The target, a plasmid stabilization system protein from Bryobacterales: MTARFVLTPAAREDVLQIWNYIAEDSVDNADRVLARLYDSFSRLAQNPGIGHHREDLADERHRFWNVYSYVVAYRWDTNPVQIIAIVHGARDLEAFFQRRIGDRLE

The starting binder, a nanobody: QVQLVESGGGLVQAGDSLRLSCAASGRLEDFLFLGWFRQAPGKERERVASIGTDLDIIDYADSVKGRFTISRDNAKRTLYLQMNTLKPEDTAVYYCAAKRVGSYDYWGQGTQVTVSS

This is the structural model for those sequences.
Amino acid sequence: MTARFVLTPAAREDVLQIWNYIAEDSVDNADRVLARLYDSFSRLAQNPGIGHHREDLADERHRFWNVYSYVVAYRWDTNPVQIIAIVHGARDLEAFFQRRIGDRLE
Amino acid sequence: QVQLVESGGGLVQAGDSLRLSCAASGRLEDFLFLGWFRQAPGKERERVASIGTDLDIIDYADSVKGRFTISRDNAKRTLYLQMNTLKPEDTAVYYCAAKRVGSYDYWGQGTQVTVSS
């Protein structure tokens, strides 16, 4: 029985938007990035503690992991591990995670 | 080892429709992408359409956009290609394929589609 992950509906949309953006230039590169993301999700499912906390972005229930220039946010204390977001690191992460998670506001 | 078996090919006239099926002996979810490829005599094999197994990430070759539709049924372990408004240039052997990462490593034996004018 392999450790499992699940993408939230919002995280699934994040992956689709990333794929579509890259695929405008190269479908092969888009497929490669997708494969690396899914490989990383599997790694997080097997060892949820390898990510780091970002108290500026979310509470302690969330951890963060970098894949290329993307930031993956996940619930590390659930079974299966929940992938919450994938967002490019150059974006305004505080604004993004306030919208996605919300708990950080309090 | 997963086996892929195509069916639904045949001889049709221009303007007709065909639906190809690809039965897998294992779970589709074990791959990241599934695809349909085709090879006409004397030409290189080309990708016709691809679909993600977890996400509905779908890509079509320009020559078939608007005419062909790829789909999958994970419970039935089956990949489909609905081919509408067929043209003589669609004549080829059509292959079902799957990949985990990198290149497509799993292939069916192919099914012949012949479109006459």

The site is a helical surface where the target's Val15, Leu16, Trp19, Val27, Leu34, Ala35 and Tyr38 offer hydrophobic packing beside the charged Arg12 and Asp31. The nanobody meets it with Leu32 and Phe33 of CDR1 and Asp54, Leu55, Ile57 and Asp59 of CDR2. Numbering is sequential along each chain, not by an antibody scheme, and every substitution is in the binder. All structures and effects on binding here are computed predictions, not measurements.

The first design combines Asp54Val and Ile57Val, and predicted binding is greatly reduced. Valine cannot reproduce Asp54's salt bridge to target Arg12 or its side-chain hydrogen bond to target Tyr38, and it has less reach than Ile57 toward target Leu16 and Trp19. The model finds no reliable pose, and the start remains the running best.

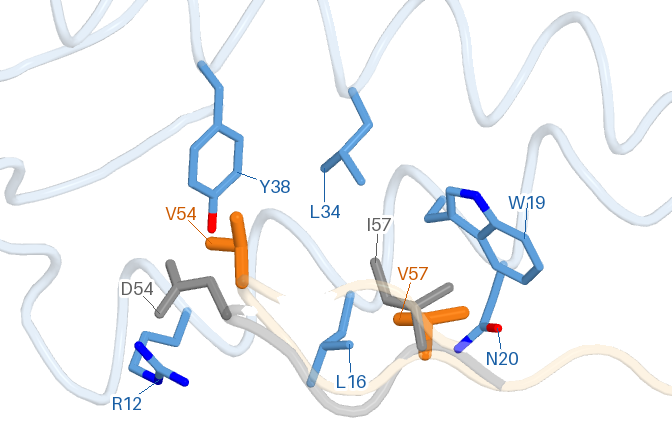
Asp54Val and Ile57Val laid onto the earlier pose, with old side chains gray, new ones orange and target residues, including Arg12, Trp19 and Tyr38, blue. Throughout, dashed lines are the polar contacts of just the one model drawn; the text counts only contacts that most of the models share.

With Asp54Ser and Ile57Val, the nanobody is much less likely to bind, by the model. Serine is polar, but short and uncharged, so it probably offers little in place of the salt bridge to target Arg12. The pose is uncertain, and Val57 may share the blame.

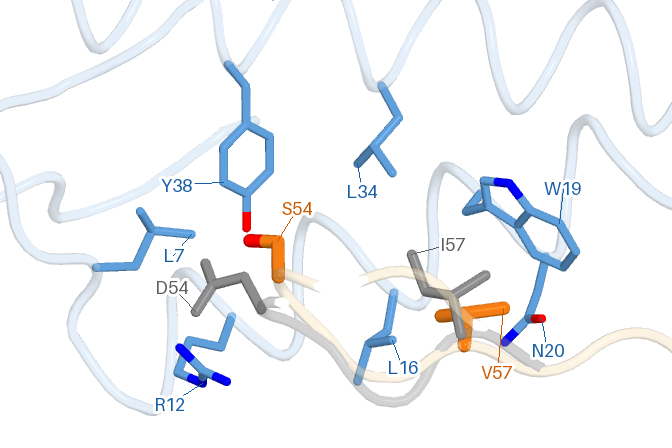
Asp54Ser and Ile57Val on the earlier pose, near target Arg12, Leu16, Trp19 and Tyr38.

Phe33Gly with Ile57Ser is predicted to be very harmful. Glycine removes the ring lying against target Asp31 and Leu34, while serine offers target Leu16 and Trp19 little hydrophobic surface. Stripping both patches plausibly explains why no convincing complex emerges.

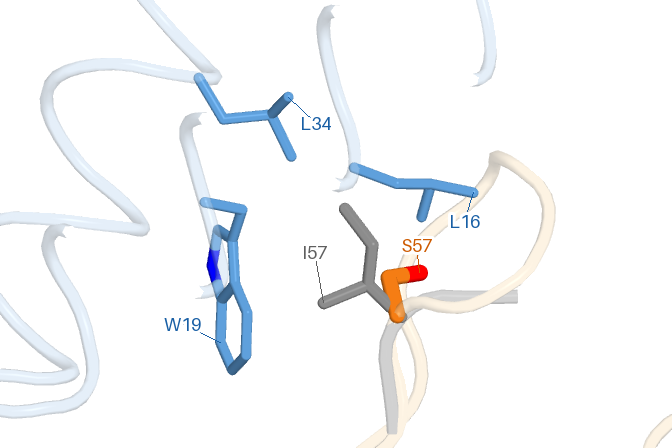
Ile57Ser on the earlier pose, beside target Leu16, Trp19 and Leu34.

Phe33Arg and Lys99Leu come next, and predicted binding is greatly improved. Arg33 keeps the packing on target Leu34 and adds a salt bridge to target Asp31. In CDR3, Leu99 rests against that same aspartate, which the lysine only grazed. Framework Arg47 gains contact with target Val27, while binder Leu55 loses target Leu16. Either substitution could drive the gain, and both are carried forward in the new running best.

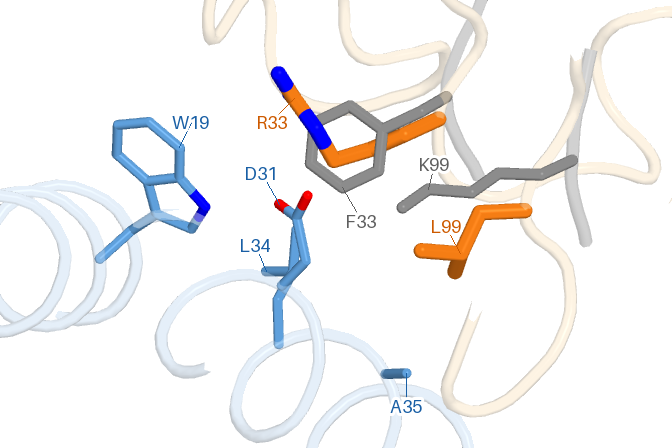
Phe33Arg and Lys99Leu with target Trp19, Asp31, Leu34 and Ala35.

Leu32Phe with Ile57Thr sharply reduces predicted binding relative to that design. Phe32 retains the leucine's contacts with target Leu34, Ala35 and Tyr38 and adds Asp31, but Thr57 loses target Leu16, and binder Arg33 shifts off target Leu34. The new contacts apparently do not repay the lost hydrophobic packing.

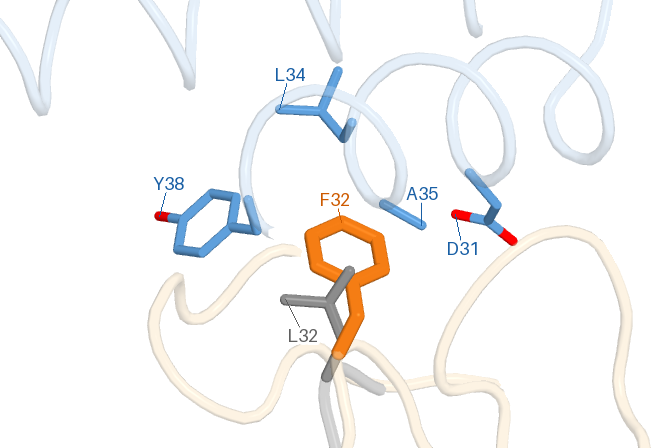
Leu32Phe among target Asp31, Leu34, Ala35 and Tyr38.

A design carrying Leu32Ile and Ile57Val is less likely to bind, by the model. Ile32 no longer touches target Ala35, and Val57 keeps target Trp19 but misses Leu16. Both remain hydrophobic, which suggests that shape and reach matter too.

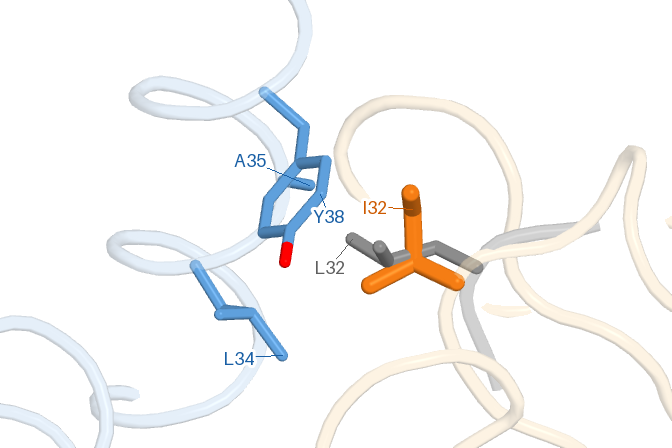
Leu32Ile beside target Leu34, Ala35 and Tyr38.

Pairing Leu55Phe with Leu99Asn is predicted to be very harmful. Leu55 sits against target Arg12, Val15 and Tyr38, where a ring may fit poorly, and asparagine may not reproduce Leu99's packing on target Asp31. Without a dependable pose, both explanations are tentative.

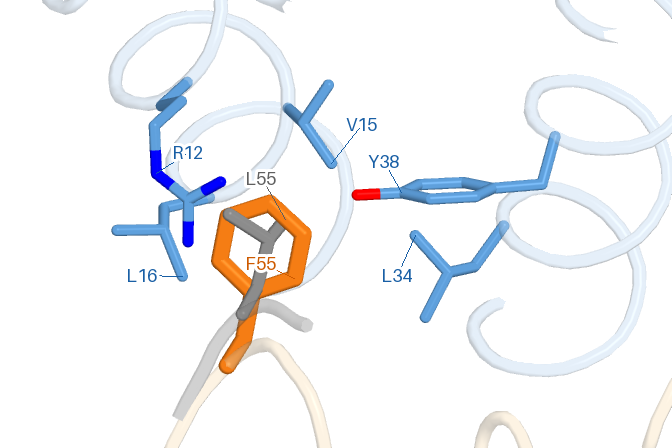
Leu55Phe with target Arg12, Val15, Leu16 and Tyr38.

Under Leu32Asn and Asp54Glu, predicted binding falls steeply, and the model cannot place the binder with confidence. Asparagine brings a polar amide to the hydrophobic patch around target Leu34. Glutamate keeps the negative charge, but its extra length may upset the bonds to target Arg12 and Tyr38.

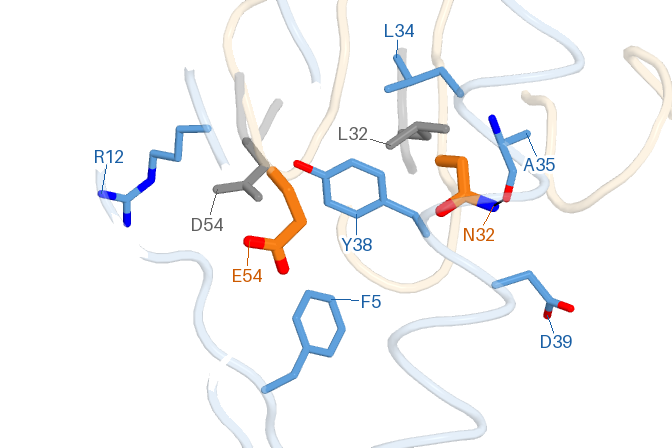
Leu32Asn and Asp54Glu near target Arg12, Leu34, Ala35 and Tyr38.

Leu55Ile with Tyr104Ile reduces predicted binding. Ile55 keeps the leucine's partners and adds target Leu16, while in CDR3, Ile104 loses the tyrosine's faint touch on target Asp31. These contacts do not readily explain the decline.

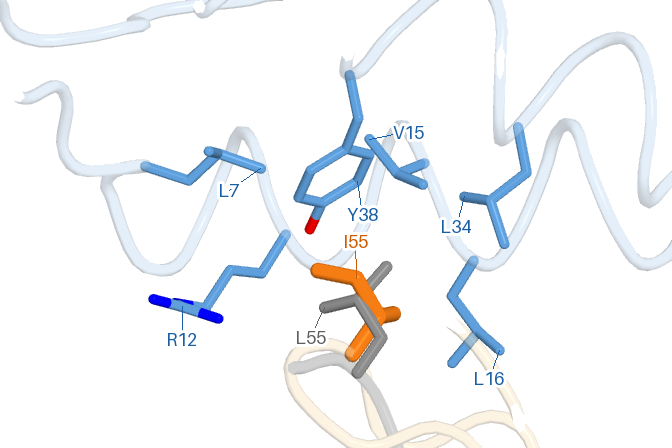
Leu55Ile among target Arg12, Val15, Leu16 and Tyr38.

Leu55Arg and Leu99Gln make binding far less likely, by the model, and leave the pose unresolved. Arg55 would put a positive charge beside target Arg12 and the nonpolar Val15, probably a poor match for both. Gln99 also replaces the leucine that lay against target Asp31.

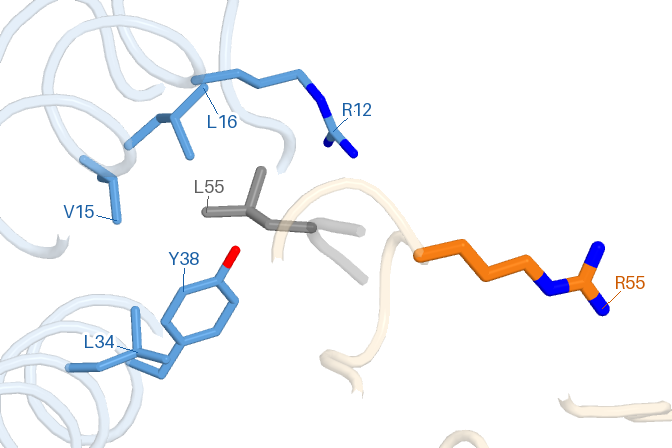
Leu55Arg on the earlier pose, near target Arg12, Val15 and Tyr38.

The combination of Asp54Tyr and Leu55Asn is predicted to be very harmful. It removes both the charge that pairs with target Arg12 and the neighbouring hydrophobic side chain on target Val15. No trustworthy pose shows whether the tyrosine offers anything in return.

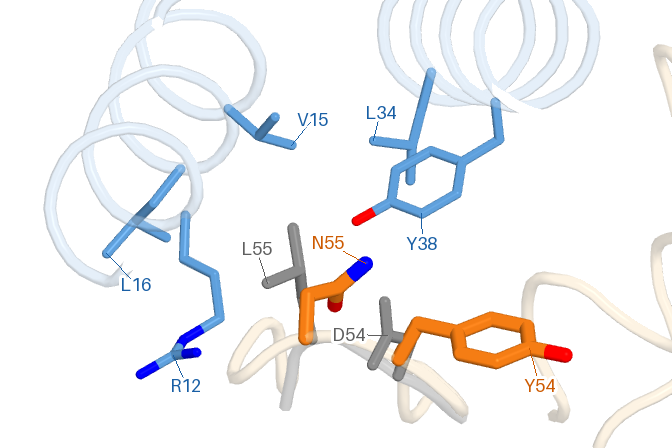
Asp54Tyr and Leu55Asn with target Arg12, Val15 and Tyr38.

With Arg33Ile and Asp54Phe, predicted binding is essentially unchanged. Both positions lose their salt bridges, but Ile33 lies against target Asp31 and Leu34, and Phe54 meets target Phe5, Leu7, Leu34, Tyr38 and Phe41. Hydrophobic packing seems able to stand in for the polar bonds here. The running best keeps Arg33 and Asp54.

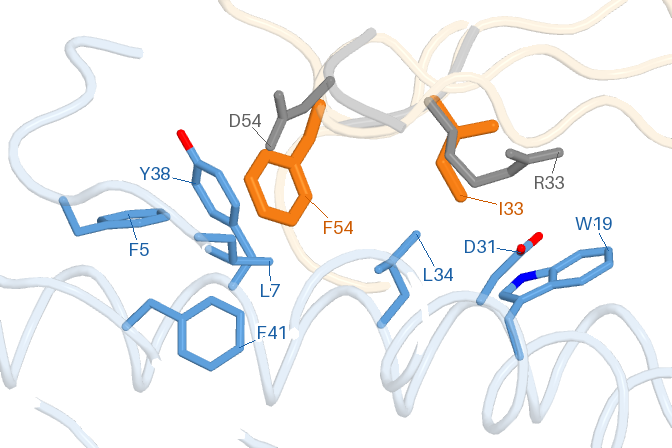
Arg33Ile and Asp54Phe with target Phe5, Leu7, Asp31, Leu34, Tyr38 and Phe41.

Leu55Pro plus Gly102Arg greatly reduces predicted binding. Pro55 loses target Tyr38, and the hydrogen bonds of binder Asp54 rearrange, with the backbone bond to target Arg12 disappearing. Proline may be distorting CDR2. In CDR3, Arg102 only brushes target Ala35, much as the glycine did.

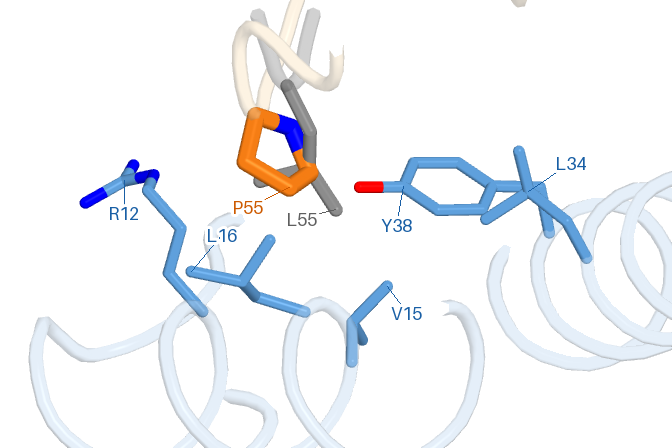
Leu55Pro beside target Arg12, Val15 and Tyr38.

The design with Leu32Phe and Arg33Phe is less likely to bind, by the model. The rings reach the same target residues as before, but the salt bridge to target Asp31 goes. Binder Asp54 and Leu55 also lose packing on target Tyr38 and Arg12, respectively, so bulk in CDR1 may disturb the seating of CDR2.

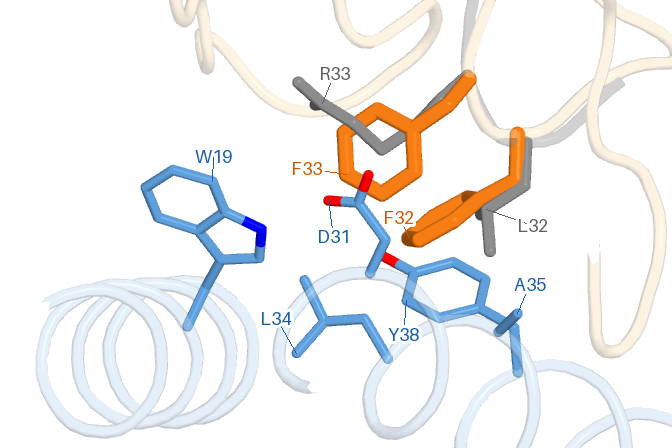
Leu32Phe and Arg33Phe against target Asp31, Leu34, Ala35 and Tyr38.

Leu32Tyr with Arg33Lys is predicted to be harmful. Lys33 preserves the salt bridge to target Asp31 and the contact with target Leu34, whereas Tyr32 loses its own contact with that leucine. This points tentatively to the larger side chain at position 32.

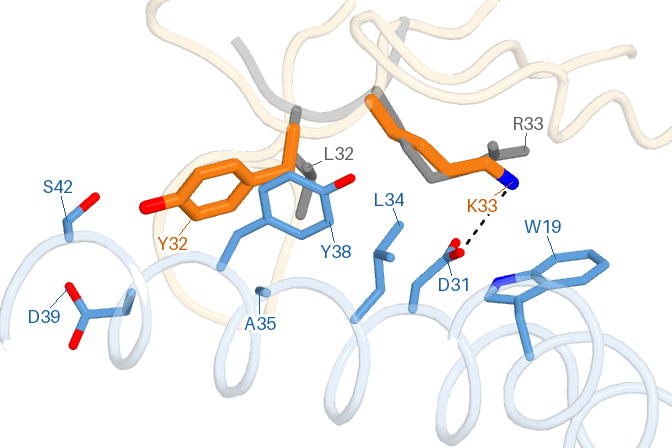
Leu32Tyr and Arg33Lys near target Asp31, Leu34, Ala35 and Tyr38.

For Asp54Ile with Tyr104His, predicted binding is greatly reduced and no clear pose emerges. Isoleucine gives up the side-chain bonds to target Arg12 and Tyr38, perhaps without reaching the patch that phenylalanine finds. Binder Tyr104 only skimmed target Asp31, but its replacement may contribute.

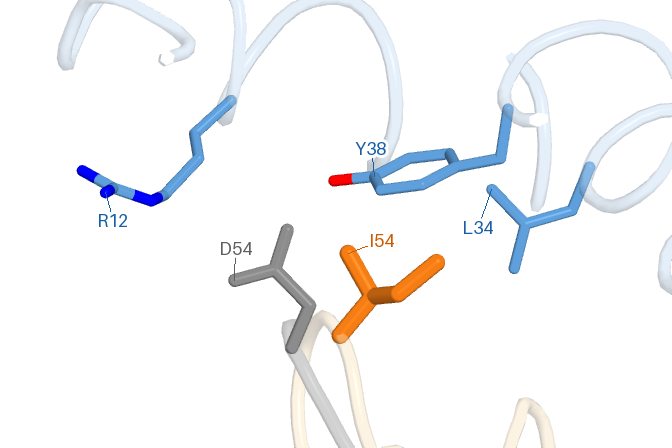
Asp54Ile with target Arg12, Leu34 and Tyr38.

Arg33Tyr and Ile57Glu leave the nanobody much less likely to bind, by the model. Tyrosine forfeits the salt bridge to target Asp31, and glutamate would bring a charge against target Leu16 and Trp19. Burying that charge is probably costly, though the pose is too uncertain to confirm it.

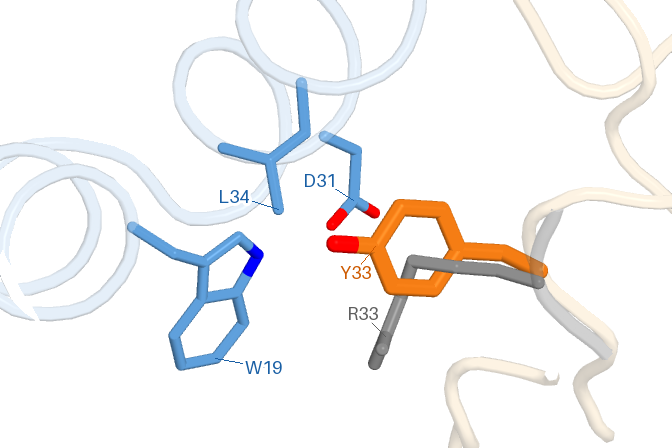
Arg33Tyr beside target Trp19, Asp31 and Leu34.

Arg33Leu with Asp59Ile is predicted to be helpful. Leu33 gives up the salt bridge but rests against target Asp31 and Leu34. Where Asp59 touched only target Trp19 in the running best, Ile59 spans both Trp19 and Val27, a plausible match of nonpolar surfaces. Binder Asp54 loses its packing on target Tyr38 but keeps the hydrogen bond. The two substitutions cannot be credited separately, and both are kept.

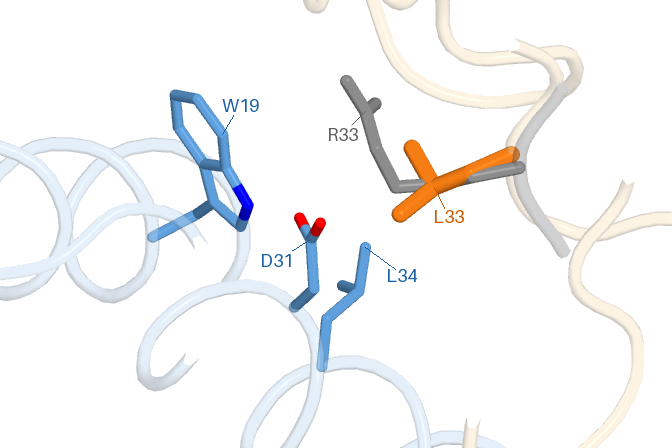
Arg33Leu beside target Trp19, Asp31 and Leu34.

The best design overall differs from the start by Phe33Leu, Asp59Ile and Lys99Leu, with a confidently modelled interface and greatly improved predicted binding: QVQLVESGGGLVQAGDSLRLSCAASGRLEDFLLLGWFRQAPGKERERVASIGTDLDIIIYADSVKGRFTISRDNAKRTLYLQMNTLKPEDTAVYYCAALRVGSYDYWGQGTQVTVSS

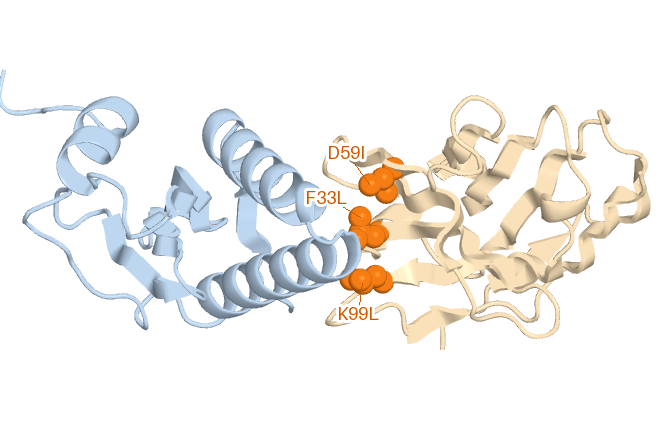
The final complex, with the target pale blue, the binder pale orange and side chains that differ from the start as orange spheres.

The predictions favor a binder that covers these helices with well-fitted aliphatic side chains. That means leucine at 32 for target Leu34, Ala35 and Tyr38, leucine at 55 for target Arg12, Val15 and Tyr38, isoleucine at 57 for target Leu16 and Trp19, and isoleucine at 59 for target Trp19 and Val27. Leucine at 99 is present in both improved designs. Position 33 is more permissive, with arginine, isoleucine and leucine all serving beside target Asp31 and Leu34.

Charges are favored where they have partners: binder Asp54 with target Arg12, and framework Arg47 with target Asp28 and Asp31. Phenylalanine at 54, alongside Ile33, is the only replacement tried there that maintains predicted binding. Because substitutions come in pairs, each preference is an inference, but the predictions argue against aromatic rings at 32, shorter side chains at 57, proline at 55, polar or charged residues at 32, 55, 57 and 99, and giving up Asp54's bonds without new packing in exchange.